The chemical problem at this site on a bacterial DUF861 domain-containing protein was how to grip a surface made largely of small nonpolar side chains. Alanine, proline and valine, spread over loops and helices, offered modest patches to pack against, interspersed with backbone groups and a few polar or charged residues. All structures here were computed, and changes in binding were judged from the predicted interface rather than by experiment.

Target sequence: MRATRDELPILFGAEPATVRGADWEGLRAMIVSLPAGTDLAPVLKGLPNDLCPCPHWGYVLKGRIRVTYAEGEEILRAGDLFYLPPGHTPLVEEDVEFVEFSRPAEHQAVLDVVERNVAAAGAA

Starting nanobody: QVQLQESGGGLVQAGGSLRLSCATSTHTLELLTVAWFRQAPGKEREFVAVLFGLVGRTDYANSVKNRFTISRDNAKNTVYLQMNSLKPEDTAVYYCAAVVLGYKGYPESDYDNWGQGTQVTVSS

Backbone model:
Amino acid sequence: MRATRDELPILFGAEPATVRGADWEGLRAMIVSLPAGTDLAPVLKGLPNDLCPCPHWGYVLKGRIRVTYAEGEEILRAGDLFYLPPGHTPLVEEDVEFVEFSRPAEHQAVLDVVERNVAAAGAA
Amino acid sequence: QVQLQESGGGLVQAGGSLRLSCATSTHTLELLTVAWFRQAPGKEREFVAVLFGLVGRTDYANSVKNRFTISRDNAKNTVYLQMNSLKPEDTAVYYCAAVVLGYKGYPESDYDNWGQGTQVTVSS
Repeated sequence: MRATRDELPILFGAEPATVRGADWEGLRAMIVSLPAGTDLAPVLKGLPNDLCPCPHWGYVLKGRIRVTYAEGEEILRAGDLFYLPPGHTPLVEEDVEFVEFSRPAEHQAVLDVVERNVAAAGAA
Repeated sequence: QVQLQESGGGLVQAGGSLRLSCATSTHTLELLTVAWFRQAPGKEREFVAVLFGLVGRTDYANSVKNRFTISRDNAKNTVYLQMNSLKPEDTAVYYCAAVVLGYKGYPESDYDNWGQGTQVTVSS
């Protein structure tokens, strides 16, 4: 099975900032698009240490993203194959597009917290 | 619902400066897209400036570029509009408006929450 970016359902967000994906054979396969300046730290509040605990495997198609860990950071650029262990938060430095794979249950647990943070911001 | 309250309006001479404030009831301002609109007597309300929440990016109407600056103080949950080099054409009621996460936000229909407005009058 296969899908283009535009054929994948949006799991979170809206253009130009989308997480699109499907659950295929026990993996969540995603194409993620985020504009420069996107800082996801505020939507991760309430996760362990306010960091994303979901491991990610992926490949950067374009752009640049700074990933912060509890101790240190790294830069992902177009052409990088990557693994993000638990305990990370991304900051988008250049408009980025990347492919990402995660375990569905672990990824959904993060999205549930993200959705609660979004709902709380608007409920004040 | 997020509540918004504008302040800082008043009478100022052409070439002068004012800073408007938009106090928000949210505890997570970084998740809000906040914009300023203005309405002059006898005219439709028009877009002035926007600060997109997660991306931190700003944009401006052409008539105010390089004269107005939108900014935020996340600790005070307040958005500002610094207005420099004011012209009589800037005379209007200025409104702040907000939506959670909004990556689009130029038309007023994209905003869910509005303040009551503050009058700015620029005399020649």

Numbering runs sequentially along each chain, without an antibody scheme. Each trial was compared with the template, meaning the best design up to that point.

Trial 1 put isoleucine in place of Val55 in CDR2 and phenylalanine in place of Tyr103 in CDR3, and predicted affinity rose. Ile55 kept the contact with target Pro35 but lost Thr38. The ring at 103 stayed on target Pro16 and Ala17 while trading Pro35 for Ala14. Shedding a hydroxyl may have suited this nonpolar loop, though either substitution could have been responsible. Both entered the template.

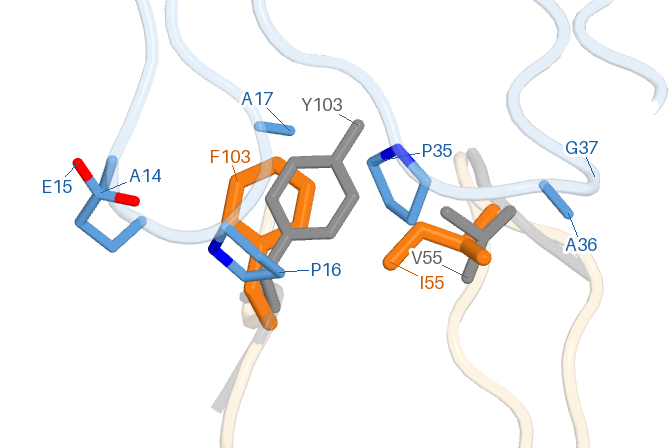
Phenylalanine for Tyr103 and isoleucine for Val55 near target Ala14 to Ala17 and Pro35, with old side chains gray, new ones orange and target residues blue. Dashes in these pictures mark polar contacts in a single prediction; a bond that most other predictions lack is treated as absent in the text.

Trial 2, with arginine in place of Thr28 in CDR1, ranked higher. Threonine had only grazed target Ala121. Arginine packed against it and hydrogen-bonded to target Asn117 and the backbone of Pro42, while binder Leu54 gained contacts with Pro42 and Val43. Bridging two helical segments apparently outweighed the nearby positive charge of target Lys45. Arg28 was carried forward.

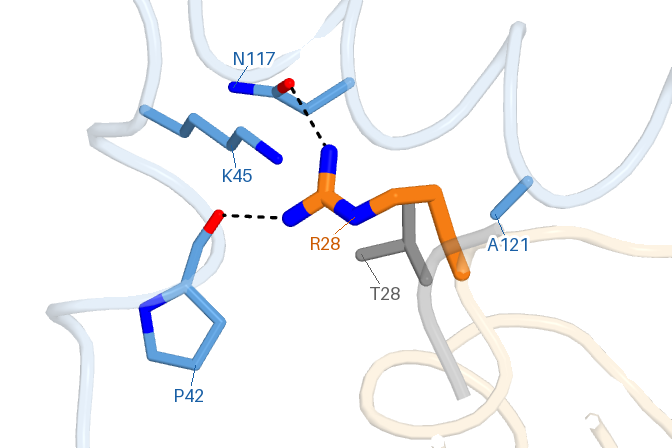
Arginine for Thr28 among target Pro42, Lys45, Asn117 and Ala121.

With glycine in place of Arg28, trial 3 was inferior by the score. Both hydrogen bonds vanished, as did Leu54's packing on target Pro42 and Val43, supporting the idea that arginine's reach helped seat the binder. The template kept Arg28.

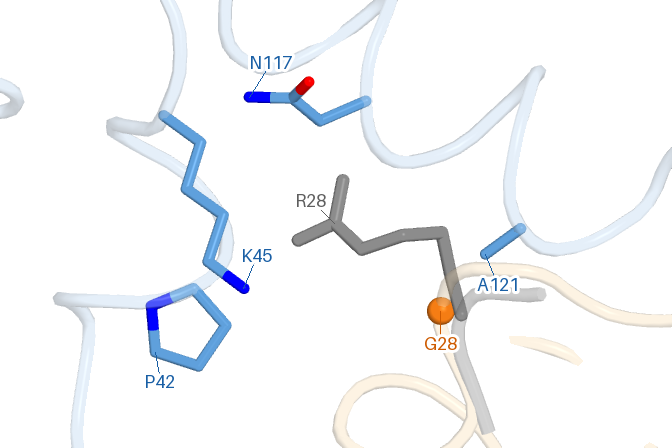
Glycine for Arg28 near target Pro42, Lys45, Asn117 and Ala121.

Trial 4 placed tyrosine at CDR1 position 26 in place of threonine, and predicted affinity fell sharply. Thr26 had hydrogen-bonded to the backbone of target Ala121. A ring may have been too bulky there, but the variant's position could not be modelled reliably, so that remained a guess.

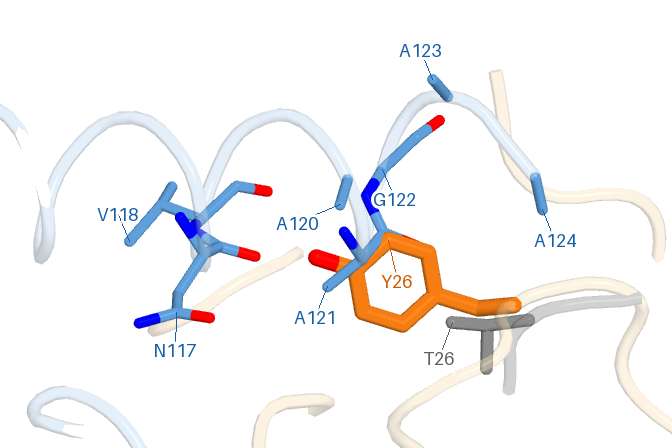
Tyrosine for Thr26, overlaid on the earlier pose beside target Ala120 to Ala124.

Trial 5 combined aspartate in place of Glu30, proline in place of Gly53, asparagine in place of Gly56 and alanine in place of Gly105. The set was predicted to be helpful. In CDR1, Asp30 stayed against target Pro42 and added a salt bridge to Lys45. In CDR2, Asn56 hydrogen-bonded to the backbone of target Gly37, where glycine had made no lasting contact. Pro53 and Ala105 had no consistent target partners, though replacing glycines might have stiffened their loops. No substitution could be credited alone, and all four joined the template.

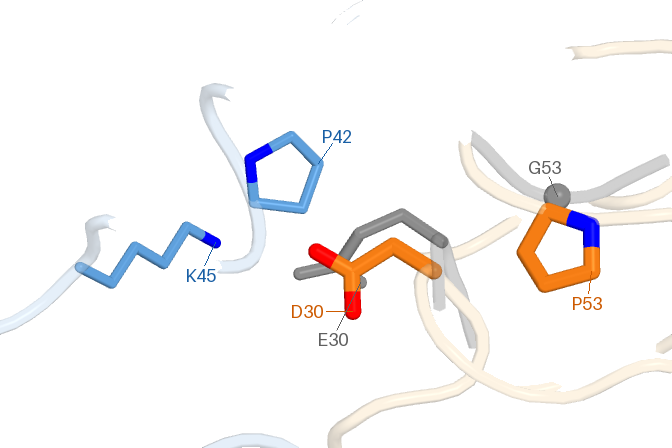
Aspartate for Glu30 and proline for Gly53, shown with target Pro42 and Lys45.

Phenylalanine in place of Leu31 in CDR1 made trial 6 rank far lower. The ring retained leucine's contacts with target Pro42, Asn117 and Ala121 and added Val43 and Val118. However, binder Val100 lost its packing on Val118 and Ala121, suggesting that the larger side chain gained its contacts by displacing a neighbor. Leu31 stayed.

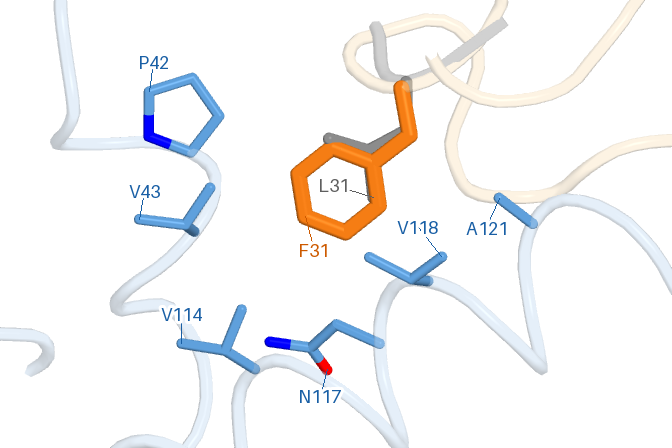
Phenylalanine for Leu31 among target Pro42, Val43, Asn117, Val118 and Ala121.

Trial 7 used threonine in place of Asn56 and histidine in place of Leu101, a pair predicted to be very harmful. Threonine preserved the hydrogen bond to target Gly37. In CDR3, histidine still touched target Val118 but lost Phe12, and binder Lys104 left Glu15. A polar ring on a hydrophobic patch was the likelier culprit, although it was not tested separately.

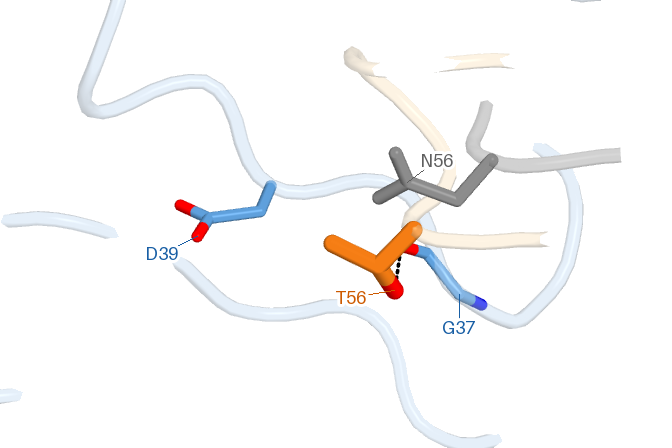
Threonine for Asn56 beside target Gly37 and Asp39.

Predicted affinity fell in trial 8, which had lysine in place of Phe103. Phenylalanine had rested on target Ala14 and Ala17, whereas lysine found no stable contact, and binder Lys104 again left Glu15. A flexible, charged chain was probably a poor match for those methyl groups.

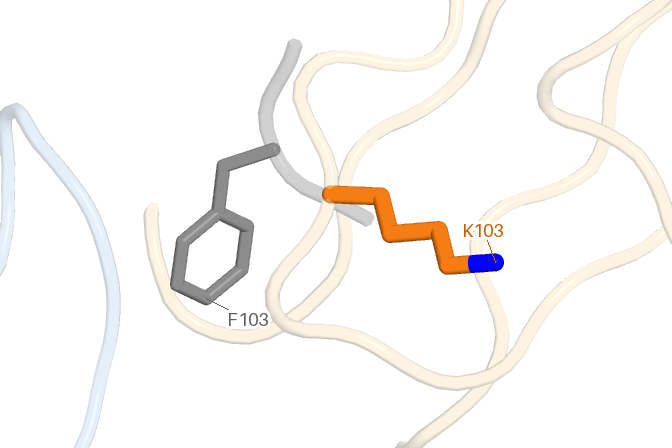
Lysine for Phe103, with the old binder overlaid on the new pose and no target residue near enough to draw.

Trial 9 introduced aspartate in place of Asn56 and tyrosine in place of Phe103, and was much inferior by the score. Aspartate lost the bond to target Gly37, perhaps because it cannot donate a side-chain hydrogen bond as asparagine and threonine can. Tyrosine returned to target Pro16, Ala17 and Pro35, while binder Ile55 lost Pro35. Either substitution could have contributed.

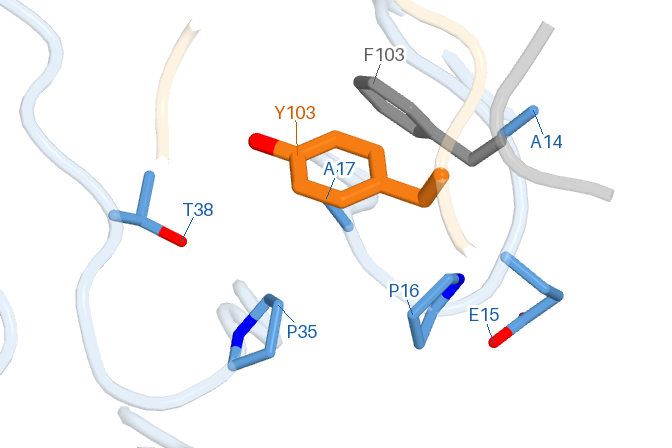
Tyrosine for Phe103 near target Ala14 to Ala17, Pro35 and Thr38.

In trial 10, serine went in place of Asp30, methionine in place of Leu32, arginine in place of Ile55 and isoleucine in place of Arg57. The design ranked far lower. In the template, Asp30 had paired with target Lys45, Leu32 had brushed Ala121, Ile55 had covered Pro16 and Pro35, and Arg57 had leaned on Pro35. Removing a salt bridge and putting charge against prolines were plausible costs, but no dependable pose emerged to check them.

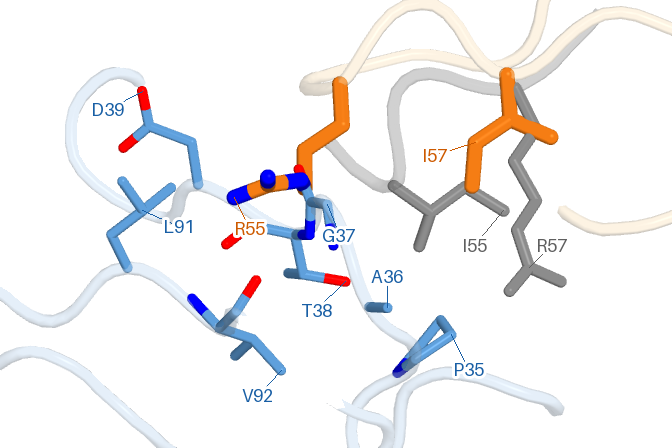
Arginine for Ile55 and isoleucine for Arg57, overlaid on the earlier pose near target Pro35 to Asp39.

Trial 11 brought tryptophan in place of Arg28 and valine in place of Ile55, and predicted affinity fell steeply. Tryptophan lay against target Lys45, Asn117, Ala120 and Ala121 without arginine's hydrogen bonds, and binder Thr26 lost its bond to Ala121. Valine kept target Pro35 but not Pro16. Broad packing seemed a poor exchange for polar anchoring, although the valine may have shared the blame.

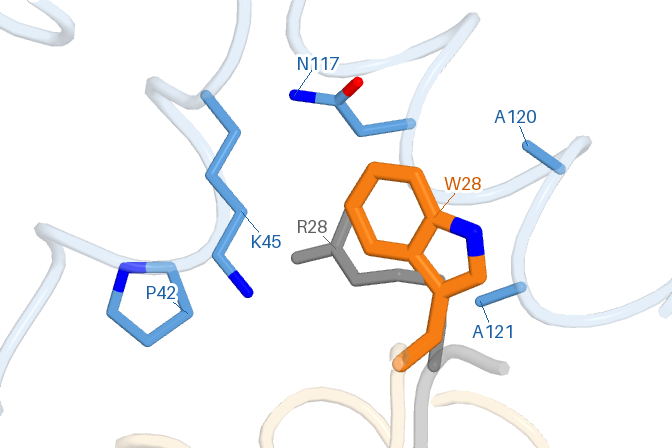
Tryptophan for Arg28 among target Pro42, Lys45, Asn117, Ala120 and Ala121.

Tryptophan in place of Thr26 and leucine in place of Arg57, in trial 12, were together predicted to be very harmful. The old residues had bonded to target Ala121 and packed on Pro35, respectively. The new binding arrangement was uncertain, but the result echoed the earlier aromatic substitution at 26.

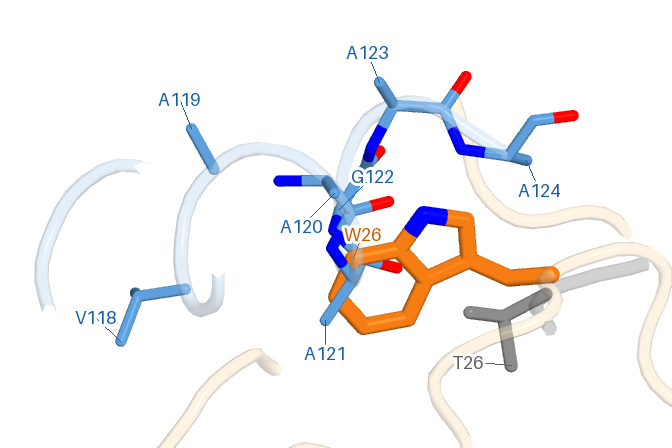
Tryptophan for Thr26, overlaid on the earlier pose beside target Val118 to Ala124.

Trial 13, with isoleucine in place of Arg28 and tyrosine in place of Leu31, ranked far lower. Isoleucine could not reproduce arginine's bonds to target Pro42 and Asn117, and tyrosine may have crowded leucine's spot between Pro42 and Ala121. The modelled complex was too uncertain to confirm either explanation.

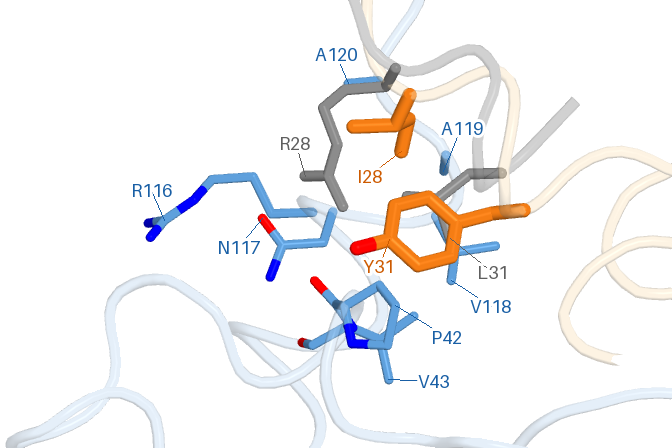
Tyrosine for Leu31 and isoleucine for Arg28 near target Pro42, Val43, Asn117 and Val118.

Trial 14 set phenylalanine in place of Leu54 and arginine in place of Asn56, and proved far inferior by the score. Phe54 kept leucine's backbone hydrogen bond with target Asp39 and its packing on Pro42 and Val43. Arg56 exchanged the Gly37 bond for a salt bridge to Asp39, and binder Phe103 lost target Ala14. These contacts did not readily explain so large a decline.

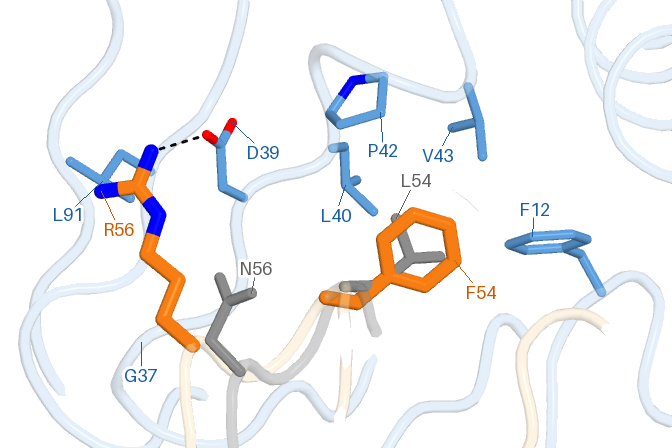
Phenylalanine for Leu54 and arginine for Asn56 near target Gly37, Asp39, Pro42 and Val43.

With tryptophan in place of Arg57 in trial 15, predicted affinity fell heavily. Arginine had packed on target Pro35, but tryptophan made no persistent contact, and binder Asn56 lost its bond to Gly37. The bulky ring may have unsettled this stretch of CDR2.

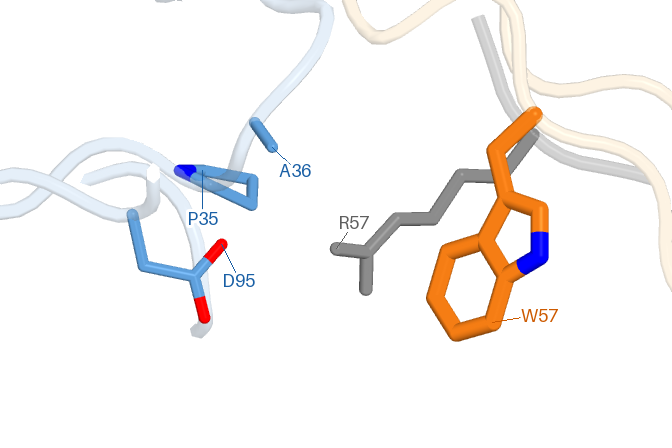
Tryptophan for Arg57 near target Pro35, Ala36 and Asp95.

The best design overall was the template from trial 5, carrying Arg28, Asp30, Pro53, Ile55, Asn56, Phe103 and Ala105. It ranked far above the starting nanobody, with a confidently predicted interface.

Final sequence: QVQLQESGGGLVQAGGSLRLSCATSTHRLDLLTVAWFRQAPGKEREFVAVLFPLINRTDYANSVKNRFTISRDNAKNTVYLQMNSLKPEDTAVYYCAAVVLGFKAYPESDYDNWGQGTQVTVSS

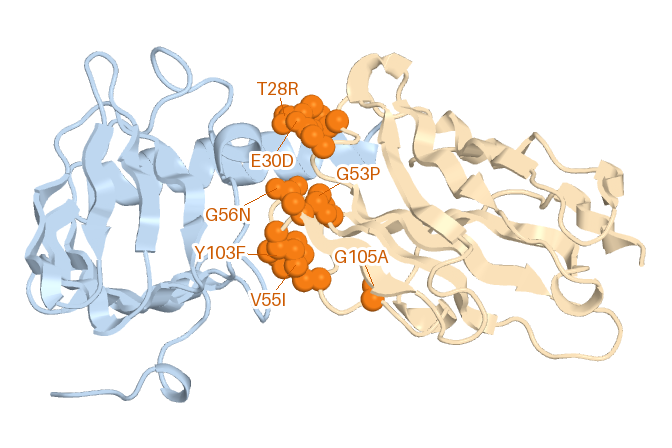
The final complex, with the target pale blue, the binder pale orange and side chains that differ from the start as orange spheres.

For this target, the predictions favored well-placed hydrogen bonds around moderately sized nonpolar residues. Along the target's helices, that meant small, polar Thr26 at the Ala121 backbone, long Arg28 linking Pro42 with Asn117, and Leu31 fitting beside binder Val100. Against the target's loops, they favored Phe103 on Ala14 and Ala17 and Arg57 on Pro35. With less certainty, because these were changed only in combination, they favored an acid at 30 facing Lys45, aliphatic residues at 54, 55 and 101, and a neutral hydrogen-bond donor at 56 facing Gly37. They argued against aromatic bulk at 26, 31 and 57, lysine at 103, and giving up the hydrogen bonds at 28, even when a replacement touched more of the target.